The target is valyl-tRNA synthetase.

Target sequence: MSYQAYLDAVEQKTGLTPRQLIARAAEQGLGPDSKAGAIVTWLKDEHGLGHGHAMAMAQVIRKGERISDKHVGSDGSHRDASDTLWLDGAATNPVWR

Starting minibinder sequence: SLRLTRDEAIGVILEFLEEDSPDLAEEFERLVRRGDPEARAAVREFAEVFILFAEHHPRYRRYVEAVRRVFFEQ

Modelled complex:
């Protein structure tokens, strides 16, 4: 299952887009400087996510939509799947619909 | 492609977690030591999430197939 599919499942399970979850996390003081475990616990307790989905979403809260910080052409990684996640809801995703 | 034992695959996941999320690395180690069915299921969840991250990581991408084979293929 791809990373984007994990985020789409997070949206299905919570009723919130990943961007909305980022905003909710920020309201609780959870963001890039937070420990991963604190965010995972919050996602499980407040949003009912399983551990795997909570870990995947916590990474987005900590590091944003770019799952690789490499610019185009570095190490050949640009030949693979997109390294930018869609955070605004599966229904509006222009790629892989 | 690489072939890893289960202990080697656990070591690769732990090395990644120690760099990325040290508090999750501590949790992962505790689960590995417990070894009960619930802990083993959680270890598999860590392996699954490792694969998601490692596919996009220049140092860990080479372990993806081996880790998948250890935890998700028979």
């Amino acid at each position: 299952m791809s990373y984007q599919a994990y985020l789409d499942a997070v949206e299905q399970k919570t009723g919130l887009t990943p961007r909305q979850l980022i905003a909710r996390a920020a309201e609780q003081g959870l963001g890039p400087d937070s420990k991963a475990g604190a965010i995972v616990t919050w996602l499980k307790d407040e949003h009912g996510l399983g551990h795997g989905h909570a870990m995947a979403m916590a990474q987005v809260i900590r590091k944003g939509e770019r799952i690789s910080d490499k610019h185009v052409g570095s190490d050949g990684s640009h030949r693979d799947a997109s390294d930018t996640l869609w955070l605004d809801g599966a229904a509006t995703n222009p790629v892989w619909r | 492609s690489l072939r890893l034992t289960r202990d080697e695959a656990i070591g690769v996941i732990l090395e990644f977690l120690e760099e990325d999320s040290p508090d999750l690395a501590e949790e992962f180690e505790r689960l590995v030591r417990r070894g009960d069915p619930e802990a083993r299921a959680a270890v598999r969840e860590f392996a699954e999430v490792f694969i998601l991250f490692a596919e996009h990581h220049p140092r860990y991408r080479r372990y993806v197939e081996a880790v998948r084979r250890v935890f998700f293929e028979q």

Every structure and binding outcome here is predicted by computation rather than measured.

## Design 1

On the binder's third helix, Val49 packs against target Gly52 and Met55, and Leu52 against target Ser2, Tyr3 and Tyr6. Do the replacements V49R and L52F leave affinity intact?

No, predicted affinity drops sharply, and the starting design remains the running best. No reliable bound arrangement emerges. A long, charged arginine may suit the nonpolar patch poorly, though the bulkier phenylalanine could also be responsible.

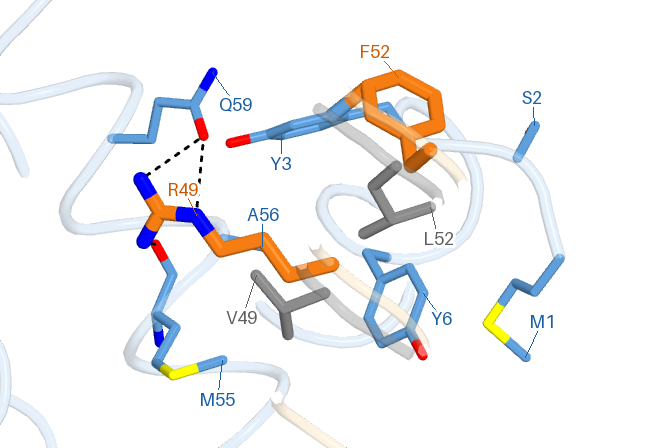
V49R and L52F near target Tyr3, Tyr6 and Met55, with old side chains gray, new ones orange and target residues blue. Dashes in these pictures mark polar contacts in a single prediction; the text goes by what most predictions agree on, which may be fewer bonds.

## Design 2

Binder Asp23, on the second helix, hydrogen-bonds to the backbone of target Gly37, while binder Phe53, on the third, rests against target Tyr3 and Gln59. Can you tell whether D23G with F53Y compromises binding?

Yes, predicted binding is badly compromised, and the binder's placement becomes uncertain. Glycine removes a hydrogen-bonding side chain and may loosen the helix, but its effect cannot be separated from the tyrosine's.

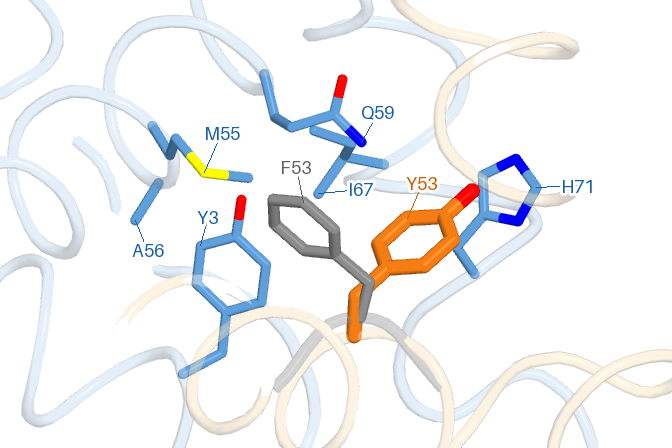
F53Y near target Tyr3, Gln59 and Ile67.

## Design 3

Binder Glu15, on the first helix, and His57, in a loop, make no lasting contact with the target. Do E15R and H57S damage binding?

They don't; predicted binding improves, and both replacements enter the running best. Neither new residue touches the target consistently, so their contacts do not explain the gain.

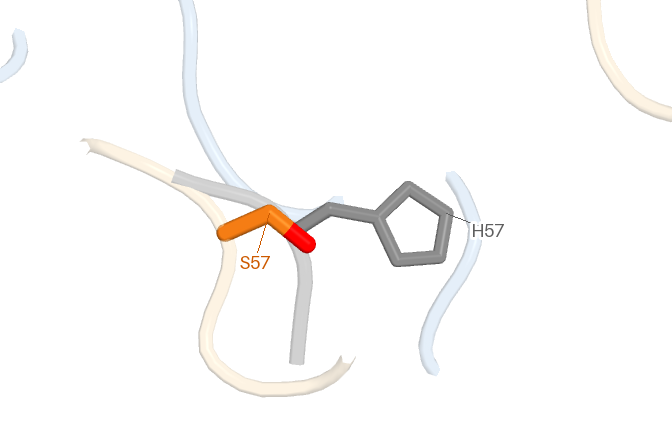
H57S, with no target residue near enough to draw.

## Design 4

Binder Phe16, on the first helix, has no regular target partner, while the binder's loop residue Ser21 hydrogen-bonds to target Arg62. Would you expect F16T and S21D to help engagement?

No, they are predicted to hinder it greatly, and no convincing complex forms in the model. Aspartate might seem a natural partner for arginine, but it could disturb the loop, or losing the phenylalanine could weaken the binder's own packing.

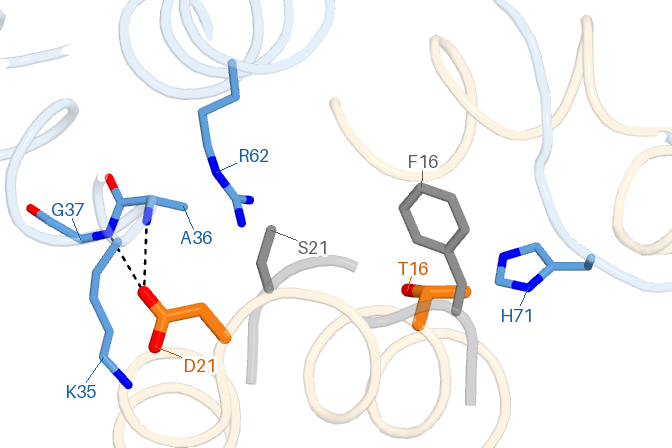
F16T and S21D, shown with target Lys35, Ala36 and Arg62.

## Design 5

Binder Leu24, on the second helix, lies against target Ala36 and Met55. Binder His56, on the third, touches target Ile67 and, in the running best, hydrogen-bonds to target Asp83. Does L24F with H56D improve binding, or is it a liability?

It is a serious predicted liability, leaving the binding geometry unresolved. The aromatic ring may crowd the leucine's site, and the new carboxylate may be repelled by target Asp83.

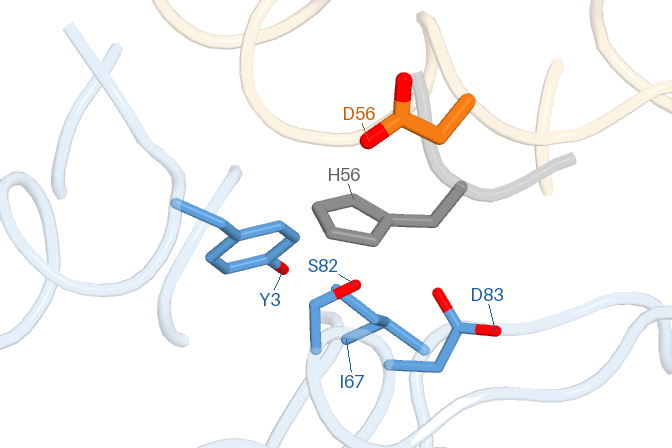
H56D overlaid on the earlier pose, near target Ile67 and Asp83.

## Design 6

L24I alone exchanges the binder leucine that meets target Ala36 and Met55 for its isomer. Does this reduce affinity?

Yes, modelled affinity decreases steeply. Binder Ile24 still reaches target Met55 but trades Ala36 for Gly37 and Val40. Since size and hydrophobicity hardly change, shape is the likely cause: isoleucine branches closer to the backbone and fills the site differently.

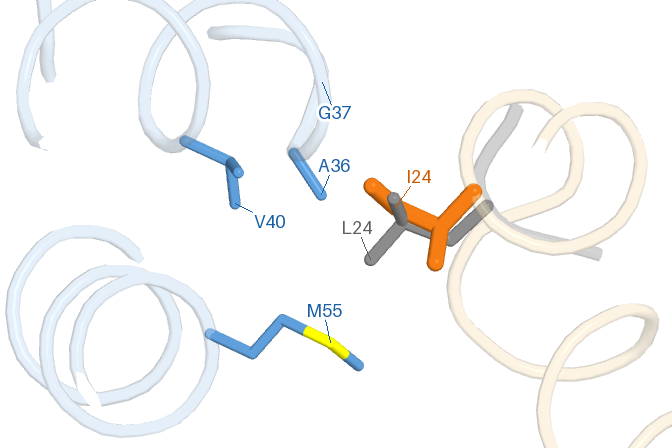
L24I among target Ala36, Gly37, Val40 and Met55.

## Design 7

Binder Leu52 sits against target Tyr3 and Tyr6, and binder His56 engages target Ile67 and Asp83. Does affinity survive L52E and H56D?

No, computed affinity falls a long way, with no dependable docking position. Both replacements put negative charge where a side chain packed against largely nonpolar groups, and pulling those charges out of water is probably costly.

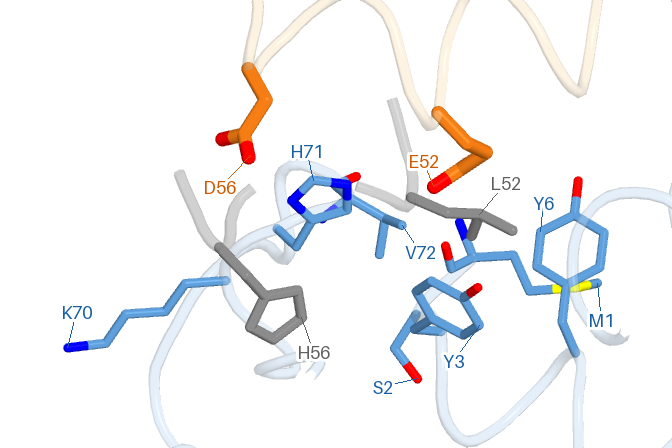
L52E and H56D, shown with target Tyr3, Tyr6 and His71.

## Design 8

Binder Glu48, on the third helix, both leans on and hydrogen-bonds to target Tyr6. Binder His56 meets target Ile67 and Asp83. Can you tell whether E48V and H56S compromise binding?

Yes, predicted binding is much weaker. Binder Val48 touches target Tyr6 without the hydrogen bond. Binder Ser56 bonds to the backbone of target Ile67 and touches Ser68, but loses Asp83. Binder Val49 also parts from target Gly52. The new contacts apparently fail to repay these losses.

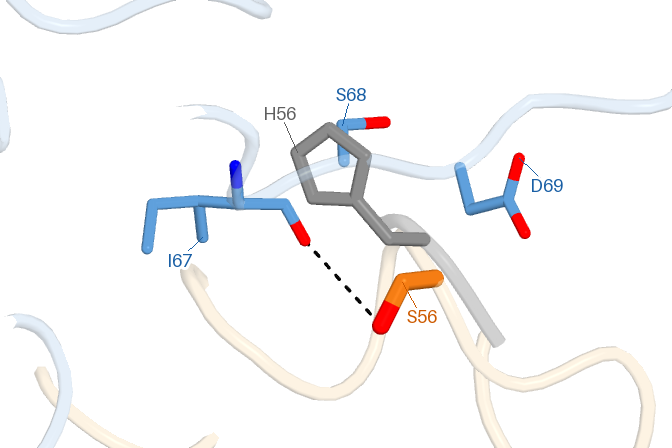
H56S near target Ile67 and Ser68, with the old binder overlaid on the new pose.

## Design 9

Binder Glu45, on the third helix, hydrogen-bonds to the backbone of target Gly52. In your assessment, does E45I damage binding?

It does; modelled binding suffers heavily. Binder Ile45 packs against target Tyr6 and Gly52, the binder shifts, and its Glu27 gains a hydrogen bond to target His51. Isoleucine's side chain cannot hydrogen-bond, which suggests that the glutamate's bond helps hold the binder in position.

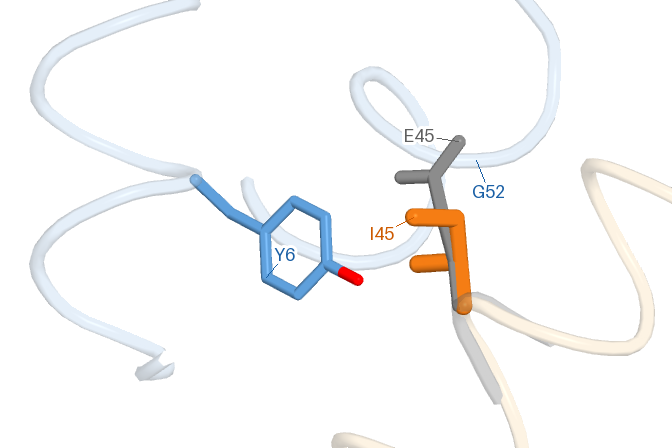
E45I near target Tyr6 and Gly52, with the old binder overlaid on the new pose.

## Design 10

Binder Asp20, on the first helix, forms salt bridges with target Arg62 and Lys63, and hydrogen-bonds to target Gln59 and, through its own backbone, Arg62. Binder Glu27, on the second helix, grazes target His51. Would you expect D20Y and E27Q to help engagement?

No, they are expected to hinder it severely. Binder Tyr20 lies against target Ala36, Met55, Gln59 and Val72 and bonds to the Met55 backbone, while binder Gln27 only brushes target Lys44 and His51. The binder moves, and its Ser21, Asp23 and Leu24 lose target Arg62, Gly37 and Ala36, respectively. Losing the charged anchor is a plausible cause, although it is not tested alone.

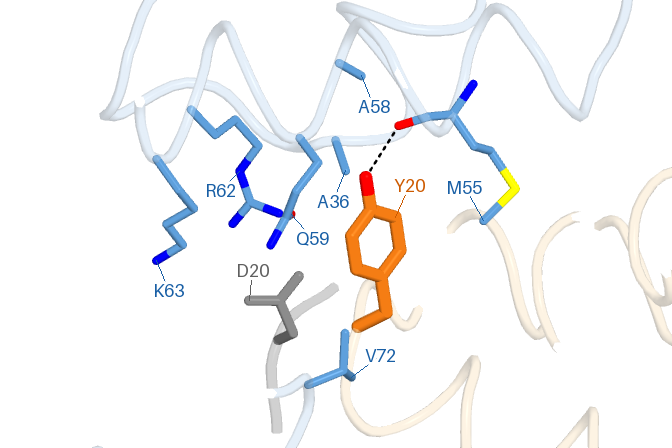
D20Y, shown with target Met55, Gln59, Arg62 and Lys63.

## Design 11

Binder Phe16 lacks a consistent target contact, whereas binder Glu48 touches and hydrogen-bonds to target Tyr6. Do F16Y and E48F improve binding, or are they a liability?

They are a major liability in the prediction, which cannot place the binder reliably. Phenylalanine cannot keep the glutamate's hydrogen bond, and tyrosine's added hydroxyl might disturb the binder's fold.

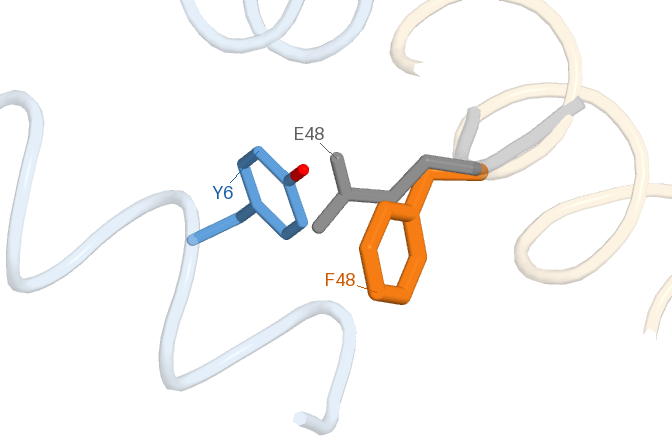
E48F beside target Tyr6.

## Design 12

Binder Glu19, on the first helix, has no persistent target partner, and E19D shortens it by one carbon while keeping its charge. Does this reduce affinity?

Yes, predicted affinity decreases greatly. Binder Asp19 also lacks a partner, but elsewhere binder His56 loses its hydrogen bond to target Asp83. Aspartate favors helices less than glutamate does, so the effect may be indirect; local contacts do not explain it.

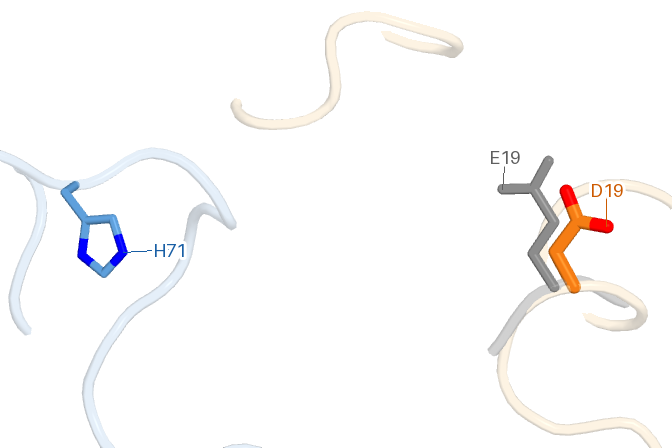
E19D, shown with target His71.

## Design 13

Binder Asp20 holds target Gln59, Arg62 and Lys63, and binder His56 contacts target Ile67 and Asp83. Do D20Q and H56D leave affinity intact?

No, computed affinity plunges, and no trustworthy arrangement is found. Neutral glutamine cannot form salt bridges, and the new aspartate may face an acidic neighbor, so charge matching probably worsens at both sites.

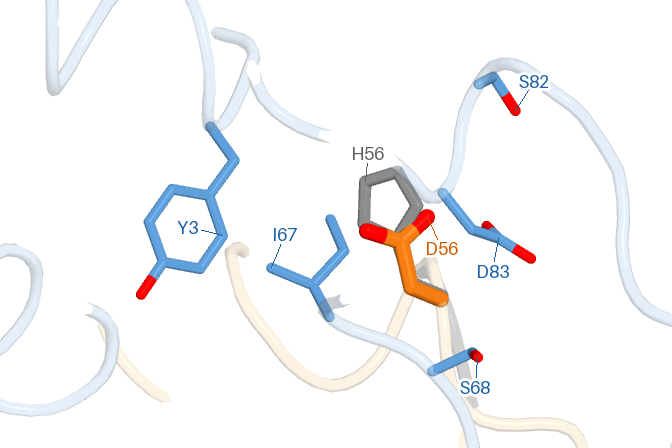
H56D overlaid on the earlier pose, near target Ile67, Ser82 and Asp83.

## Design 14

Binder Leu24 nestles against target Ala36 and Met55, and binder Glu45 bonds to the backbone of target Gly52. Can you say whether L24F and E45V compromise binding?

Yes, predicted binding is severely compromised, and the complex is poorly defined. Either replacement could be responsible, since both positions have already proved sensitive to single changes. Valine, like isoleucine, cannot supply the glutamate's hydrogen bond.

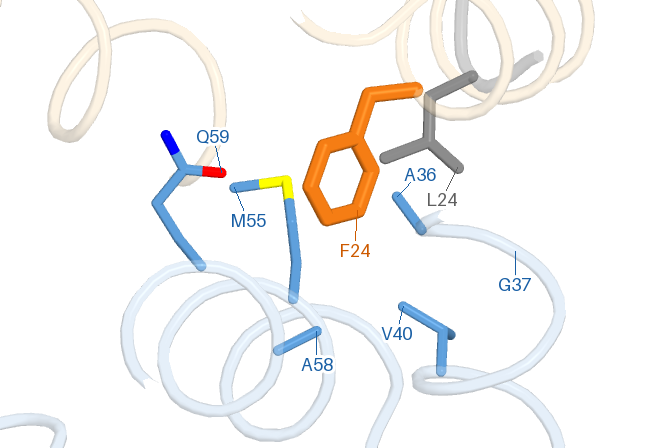
L24F near target Ala36, Val40 and Met55.

## Design 15

Binder His56 meets target Ile67 and Asp83, while the binder's loop residue Arg59 has no lasting target contact. Would you judge that H56D and R59E damage binding?

They do; modelled binding suffers greatly. Binder Asp56 merely skims target His71 and binder Glu59 finds no partner, although binder Glu45 gains contact with target His51. The lost histidine contacts are a likely factor: every design containing H56D has fared poorly, though always alongside another replacement.

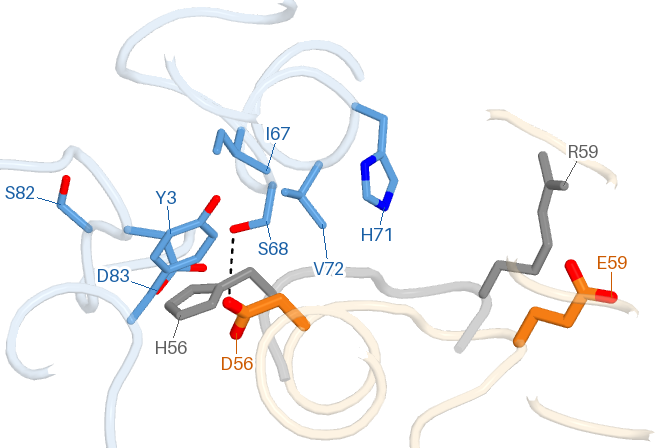
H56D and R59E, shown with target Ile67, His71 and Asp83.

## Design 16

Binder Ala42, on the third helix, makes no regular contact with the target. Would you expect A42V to help engagement?

Yes, it is predicted to help, and A42V joins E15R and H57S in the running best. Binder Val42 now packs against target His51. Its two extra methyl groups probably bridge a gap that alanine leaves open.

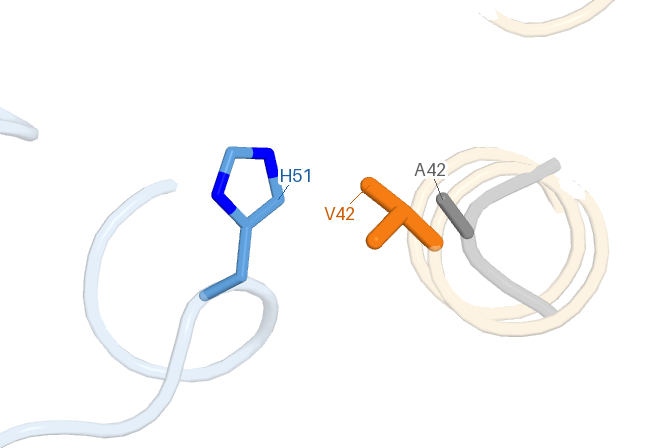
A42V beside target His51.

## Design 17

Binder Ser21 hydrogen-bonds to target Arg62, and binder His56 still engages target Ile67 and Asp83. Does S21T with H56W improve binding, or is it a liability?

It is a large predicted liability, with no credible bound position. Tryptophan's broad, rigid rings may fit poorly, or threonine's branch may strain the loop; this pair cannot distinguish the two.

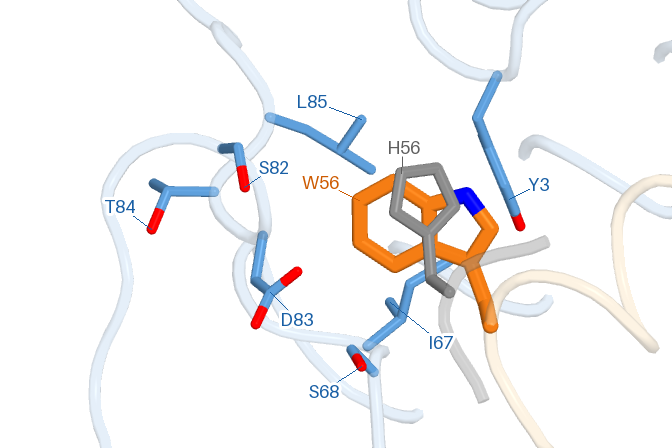
H56W near target Ile67, Asp83 and Leu85.

## Design 18

In the running best, binder Phe53 only lightly contacts target Tyr3, Gln59 and Ile67, while binder His56 meets target Ile67 and Asp83. Do F53Y and H56R reduce affinity?

No, predicted affinity seems steady, and the running best stays unchanged. Binder Tyr53 rests on target Ile67. Binder Arg56 stretches along target Tyr3, Ile67, Asp83 and Leu85, hydrogen-bonding to the backbones of target Ser82 and Asp83 and, through its own backbone, to target Ser68. A flexible hydrogen-bond donor plausibly suits this site, yet the added contacts bring the pair no net gain.

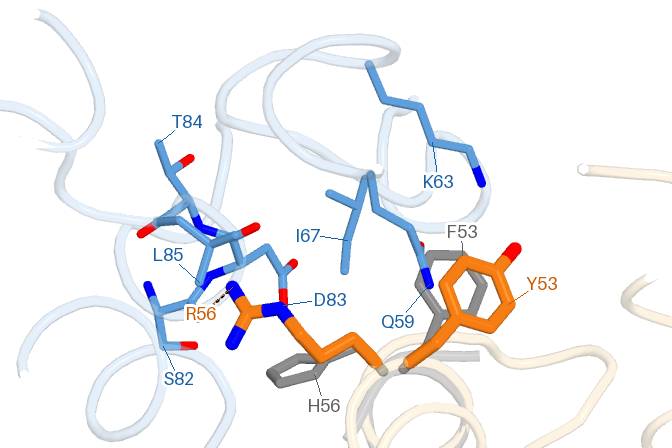
F53Y and H56R near target Ile67, Ser82, Asp83 and Leu85.

## Design 19

Binder Ser21 bonds to target Arg62, and binder Phe53 just brushes target Tyr3, Gln59 and Ile67. Do S21K and F53L leave affinity intact?

Predicted affinity actually increases, and both replacements are kept. Binder Lys21 packs against target Ala36 and hydrogen-bonds to target Gln59, despite lying near the positive charge of target Arg62. Binder Leu53 settles against target Tyr3 and Gln59. Binder Leu24 also gains contact with target Gly37, and binder Glu27 bonds to target His51. The binder may sit more snugly, though neither replacement can take sole credit.

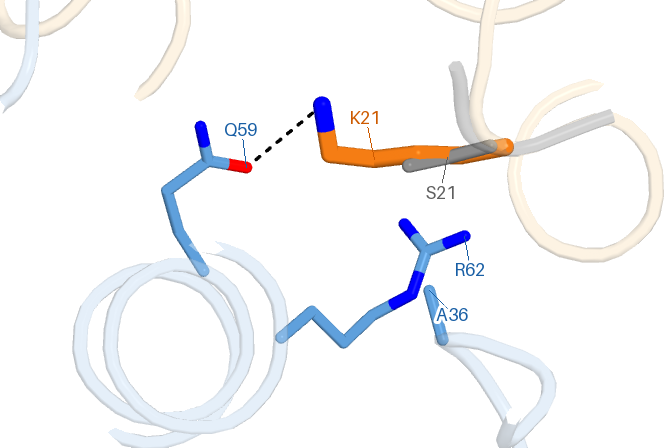
S21K near target Ala36, Gln59 and Arg62.

## What the predictions favor

The overall best is design 19, which carries E15R, S21K, A42V, F53L and H57S. It has a confidently modelled interface and is predicted to bind far better than the starting design.

Final sequence: SLRLTRDEAIGVILRFLEEDKPDLAEEFERLVRRGDPEARAVVREFAEVFILLAEHSPRYRRYVEAVRRVFFEQ

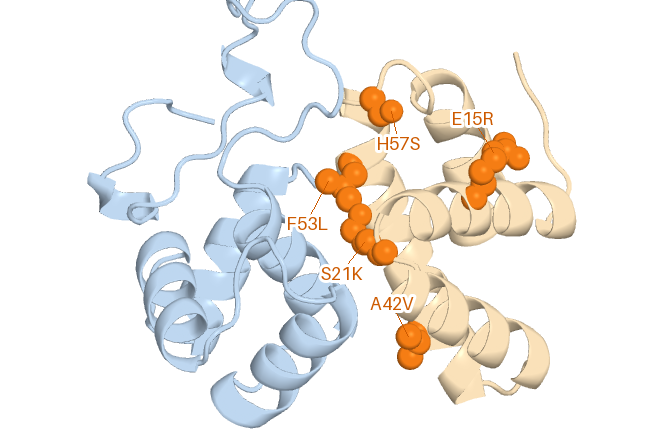
The final complex, with the target pale blue, the binder pale orange and side chains that differ from the start as orange spheres.

The predictions favor closely fitted nonpolar side chains on two target patches. Binder Leu24, Phe46 and Val49 gather around target Met55, while binder Leu52 and Leu53 cover the region of target Tyr3. A valine at binder position 42 extends the packing to target His51.

Around these patches, they favor keeping the polar anchors: binder Asp20 for target Arg62 and Lys63, binder Asp23 and Glu45 for the backbones of target Gly37 and Gly52, and binder Glu48 for target Tyr6. Binder position 56 appears to want a residue that both packs against target Ile67 and hydrogen-bonds to target Asp83, as histidine and arginine do. Binder Lys21 is favored together with Leu53, as is Arg15 with Ser57.

They disfavor isoleucine at binder positions 24 and 45 and aspartate at 19, so even conservative replacements call for care. Paired replacements also warn, less conclusively, against removing the charge at binder position 20, adding charge at 49 or 52, or placing an acid at 56. New contacts alone do not ensure better predicted binding, especially when they cost an existing anchor.